The target is peptide deformylase from Micrococcaceae: MTILSIRTVGDPVLRSECEPITVFDRELAKLIDDMLDTMYDVEGVGLAGPQIGISKQIFTFGGIDDREGYIINPVLETGTEPQEGGEGCLSVPGMKSDTPRMNWARVRGVDKTGKPLVLEGEGLFARMLQHETDHLHGKLFIDRLIGEDRKRVMRAIRAVDYNQVTAQTSAERAMRVGGSFGASLGSFSA

The starting design is a 66-residue minibinder: MYEALTAAEEEVVRLAEEYYERRFGRRLRSFRRFGRFGKFFLRRQFRRRGLDPDEALAFLRRYFPR

This is the structural model for those sequences.
Amino acid sequence: MTILSIRTVGDPVLRSECEPITVFDRELAKLIDDMLDTMYDVEGVGLAGPQIGISKQIFTFGGIDDREGYIINPVLETGTEPQEGGEGCLSVPGMKSDTPRMNWARVRGVDKTGKPLVLEGEGLFARMLQHETDHLHGKLFIDRLIGEDRKRVMRAIRAVDYNQVTAQTSAERAMRVGGSFGASLGSFSA
Amino acid sequence: MYEALTAAEEEVVRLAEEYYERRFGRRLRSFRRFGRFGKFFLRRQFRRRGLDPDEALAFLRRYFPR
């Protein structure tokens, strides 16, 4: 059992395009296990590679519609009907907001042996697919906010960044950053 | 003469206590202290060790009453 540290906004890894995974070995299988353990430990329903410092195209999910799993090298497709709902993110601690997403989504990718894998759904599961795929392209849910929600969240993030710079040891405690508490407040978090 | 836990039951208790003490800094006294994510986490640990997650959680509910 390995619990990995969660990277938070300000870390360049969260803003990079992730590389495809091309090697399907025991280390990949261990990474998936560690990501799923970490995801639940911090009370998330999704977790993407960049959030644990790995710029690779992988995410895990769990706790939605009794579905648990992962996907590698996902390619996202969405419908055109929007859904309402809020999001939080383990990498943007303490922040939640209504976030525009489509109601249906599908990802096509591969499993840990390189064989085709397709995941699709509606509602919260589709929201999660969109949220986690965004991470693999350097996007955070805050990038999708508009109007007053965006202004409020961006101001609050600047305050968090200042506190993290002032409290240098916070990096060693990153696994405890707001993600666990944010998720326990009943909002979707990844 | 007294009932002893099986090896599997000891492992279930150890995993639950280890998780809870790491997360909350105090001894586990009640099964009701686990939220749904804690149960999701423990189910993974039980499966990894070849334990039935439903049986393990049911045992924990009995072992840590209230």

The site centres on a helical stretch of the target bearing Asp33, Leu36, Asp37, Tyr40 and Asp41. Around it lie the loop residues Met1, Ile3, Glu43, Gly44 and Val45, and the strand residues Gly63, Ile64 and Glu68. All structures and binding outcomes here are computed, not measured. Each design is made from, and compared with, the best so far, called the reference.

Our model suggests that Gln45Asn hinders recognition of the target. Gln45, on the binder's second helix, hydrogen-bonds to target Asp37. Asparagine offers the same amide on a shorter stem and may not reach, although the variant cannot be placed reliably enough to tell.

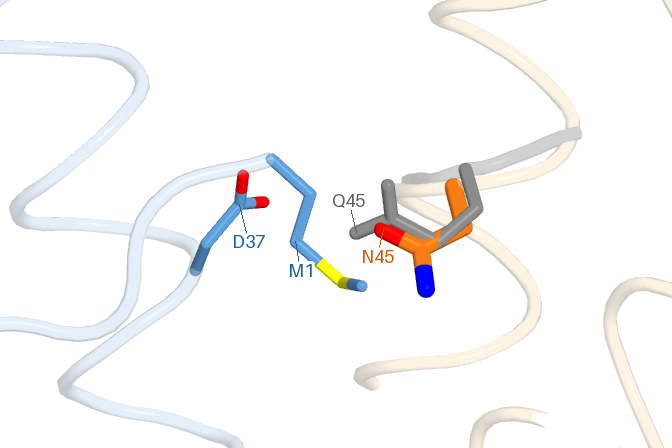
Gln45Asn overlaid on the earlier pose, with the old side chain gray, the new one orange, and target Met1 and Asp37 blue. Only one of the repeated predictions is pictured each time, with dashes for its possible hydrogen bonds; some don't hold up in repeat predictions, and the text doesn't count them.

One would expect Arg23Met/Arg48Glu to bind more weakly than the reference. Binder Arg23, on the first helix, hydrogen-bonds to the target's Asp41 backbone and pairs with its Glu43, while Arg48, on the second, pairs with target Asp37. The variant has no dependable pose. Losing positive charge and adding a carboxylate probably suits this acidic surface poorly, but the replacements cannot be judged separately.

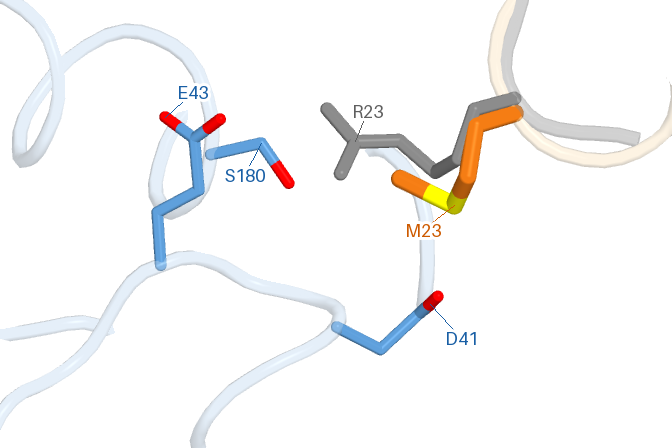
Arg23Met overlaid on the earlier pose, beside target Asp41, Glu43 and Ser180.

Next is the binder carrying Phe34Ile, which is predicted to outperform the reference. Neither side chain at this loop position makes lasting contact with the target. Elsewhere, binder Phe41 loses its packing against target Tyr40, so the contacts do not explain the gain. This design becomes the reference.

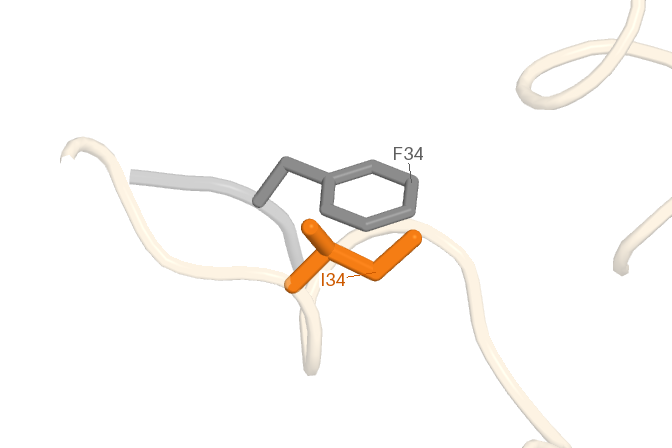
Phe34Ile, with no target residue near enough to draw.

If Arg23Tyr/Phe41Met is applied, predicted binding falls sharply. In the reference, binder Arg23 hydrogen-bonds to the target backbone at Asp41 and Arg173 and, through its own main chain, at Arg176. Phe41, on the binder's second helix, rests against target Met1, Ile3, Asp37 and Asp41. No convincing pose emerges, and either the lost charge or the lost phenyl ring could be responsible.

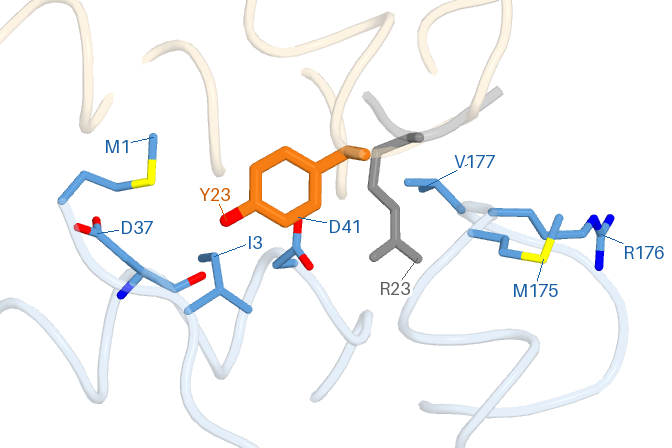
Arg23Tyr overlaid on the earlier pose, with target residues including Asp37, Asp41 and Arg176.

The model suggests that Arg44His severely hinders recognition. From the binder's second helix, Arg44 forms salt bridges with target Asp33, Asp37 and Glu68 and lies against Leu36 and Tyr40. Histidine touches only Asp33 and Leu36, and is presumably too short and too weakly charged to substitute. Binder Arg48 gains a salt bridge to target Asp33, which does not rescue the design.

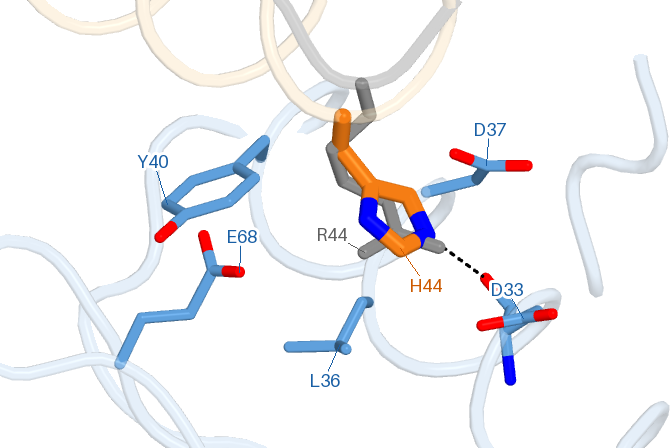
Arg44His among target Asp33, Leu36, Asp37, Tyr40 and Glu68.

One would expect Arg23Lys/Phe40Leu to bind more tightly than the reference. Binder Lys23 keeps the positive charge and the hydrogen bond to the target's Asp41 backbone, but not the links to Arg173 and Arg176. On the second helix, Leu40 still meets target Tyr40 while giving up Gly63. These thinner contacts do not explain the gain, and neither replacement can be credited alone. Both are carried forward.

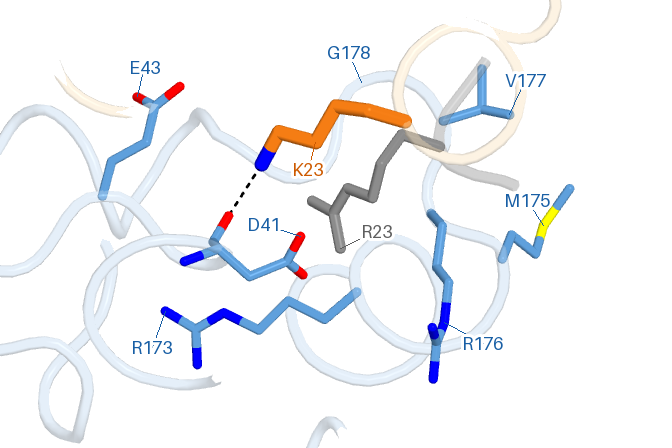
Arg23Lys with target residues including Asp41, Glu43, Arg173 and Arg176.

The binder carrying Arg22Ile/Leu40Val is predicted to fall far short of the reference. Arg22, on the first helix, forms a salt bridge with target Asp41 that isoleucine cannot make. Valine, shorter than leucine and less comfortable in a helix, may also fit target Tyr40 poorly. Without a trustworthy pose, both explanations remain conjecture.

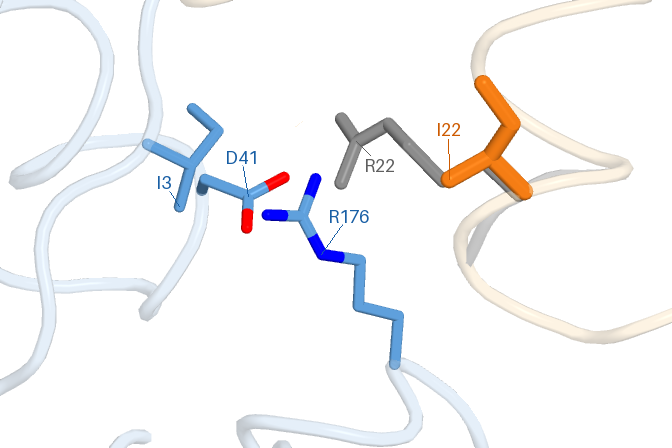
Arg22Ile overlaid on the earlier pose, near target Ile3, Asp41 and Arg176.

With Phe37Asn, computed binding drops steeply. Phe37, on the binder's second helix, covers the target loop at Glu43, Gly44 and Val45. Asparagine touches target Tyr40 and Glu43 and hydrogen-bonds to the Gly44 backbone, but leaves Val45. The polar bond seems a poor exchange for a broad nonpolar face.

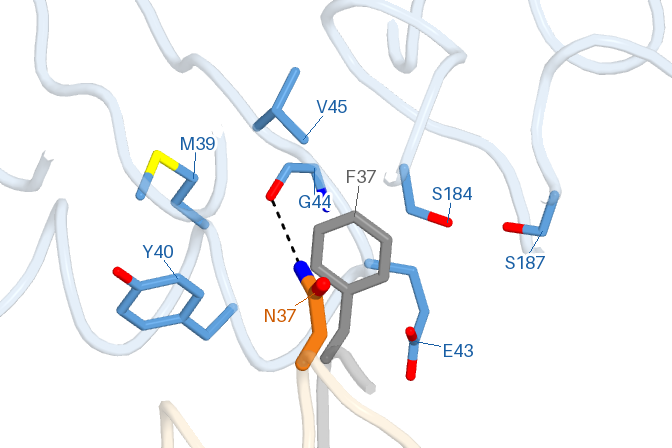
Phe37Asn with target residues including Tyr40, Glu43, Gly44 and Val45.

Our model suggests that Arg22Tyr impairs recognition. The tyrosine hydrogen-bonds to target Asp41, lies against it and against Arg173, Val177 and Phe181, and bonds to Arg176 through its main chain. The salt bridge to Asp41 is gone, however, which suggests that charge pairing is worth more here than added surface.

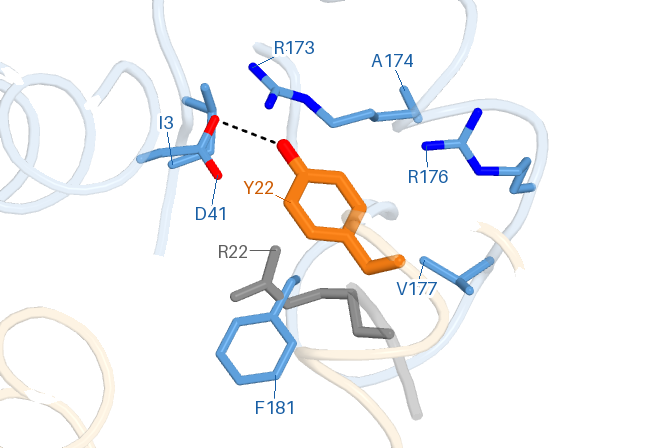
Arg22Tyr with target residues including Asp41, Arg173, Val177 and Phe181.

The Ala7Pro variant would be expected to bind more tightly than the reference. This position, early in the binder's first helix, has no persistent target contact before or after. Proline is often accommodated in a helix's first turn and may steady the backbone, but the contacts offer no explanation. The replacement is kept.

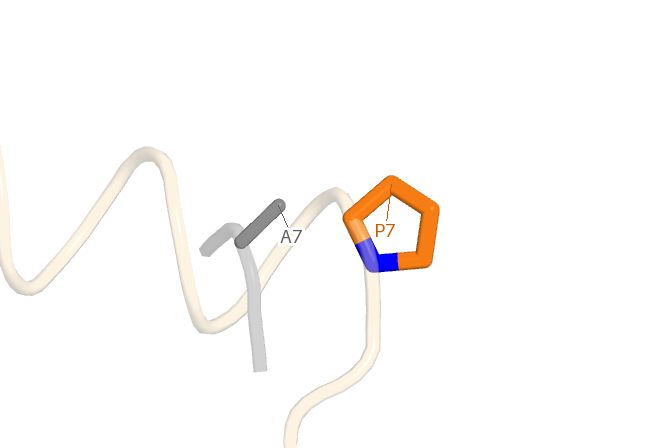
Ala7Pro, with no target residue close enough to show.

Next comes the binder carrying Phe41Trp, which is predicted to underperform the reference. Binder Phe41 now sits among target Met1, Ile3, Asp37, Tyr40 and Asp41. Tryptophan retains these neighbours except Ile3, so its larger ring may settle less well beside the target's N-terminus.

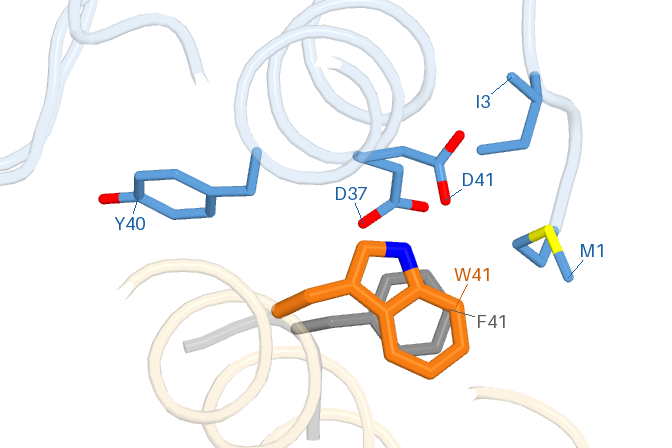
Phe41Trp among target Met1, Ile3, Asp37, Tyr40 and Asp41.

If Arg22Asn/Phe37Tyr is applied, modelled binding goes down greatly. Binder Asn22 loses the salt bridge to target Asp41 and finds no stable partner. Binder Tyr37 stays against target Glu43 and Val45 but leaves Gly44, and the whole binder shifts. The lost charge, the added hydroxyl or both may be at fault.

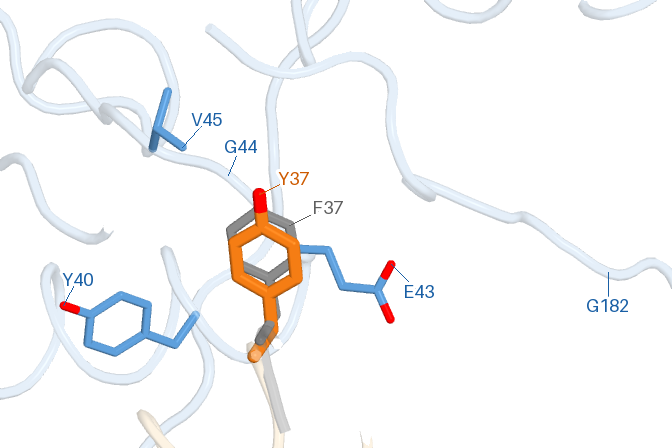
Phe37Tyr beside target Tyr40, Glu43, Gly44, Val45 and Gly182.

The model suggests that Phe37Met weakens recognition. Methionine contacts target Tyr40 and Glu43 but, like asparagine, does not pack against Gly44 or Val45. Being nonpolar is apparently not enough, and a flat ring probably covers this loop better than a flexible chain.

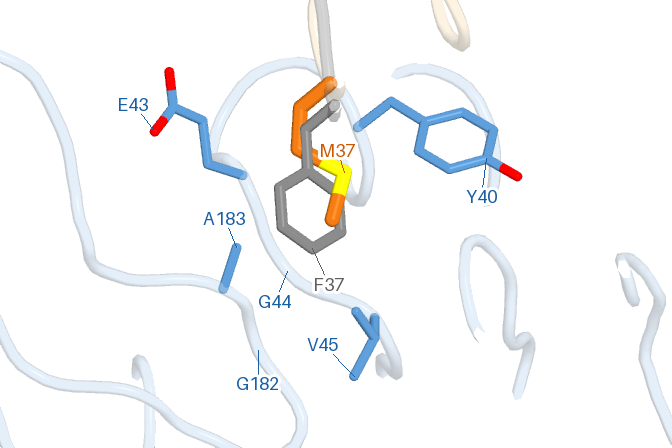
Phe37Met with target residues including Tyr40, Glu43, Gly44 and Val45.

One would expect Ala4Asp/Glu10Arg to bind more tightly than the reference. Neither position 4, in the binder's opening loop, nor position 10, in its first helix, steadily touches the target, so direct contacts do not account for this. The pair raises the binder's net positive charge, which might help near an acidic site. Both replacements join the reference.

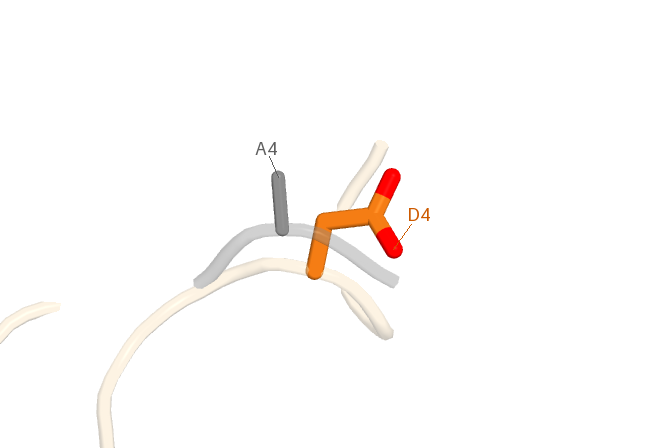
Ala4Asp, with the old binder overlaid on the new pose and no target residue near enough to draw.

The binder carrying Arg48Lys is predicted to roughly match the reference. Lysine preserves the salt bridge to target Asp37 and also pairs with Asp33, so either positive side chain seems to serve. The reference keeps Arg48.

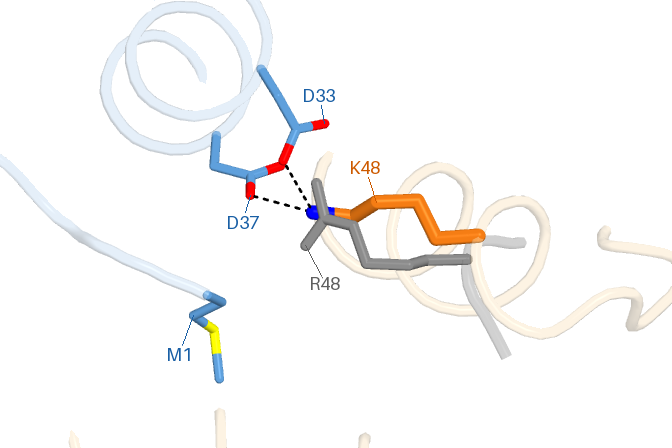
Arg48Lys beside target Met1, Asp33 and Asp37.

The best design overall carries Ala4Asp/Ala7Pro/Glu10Arg/Arg23Lys/Phe34Ile/Phe40Leu, has a confidently modelled interface and is predicted to bind far better than the start: MYEDLTPAEREVVRLAEEYYERKFGRRLRSFRRIGRFGKLFLRRQFRRRGLDPDEALAFLRRYFPR

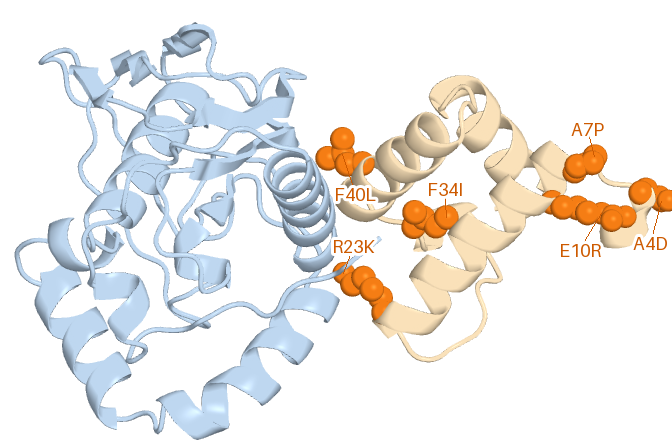
The final complex, with the target pale blue, the binder pale orange and side chains that differ from the start as orange spheres.

The predictions favor a binder that sets positive charges around a nonpolar core. Binder Arg44 reaches target Asp33, Asp37 and Glu68, and binder Arg22 pairs with target Asp41. Lysine serves at binder position 23, facing target Asp41 and Glu43, and either lysine or arginine at 48. Glutamine is preferred to asparagine at 45, opposite target Asp37. Binder Arg36 and Arg47 engage target Gly63 and Glu68 respectively, though neither is varied here.

In the core, the predictions favor phenylalanine at binder position 37, over the target loop from Glu43 to Val45, and at 41, beside target Met1 and Tyr40. Leucine suffices at binder position 40. Away from the interface, they favor binder Pro7, Ile34 and the Asp4/Arg10 pair. They argue against removing the positive charges that face the target's acids, giving up the ring at 37 or enlarging the one at 41, even where a replacement brings new contacts.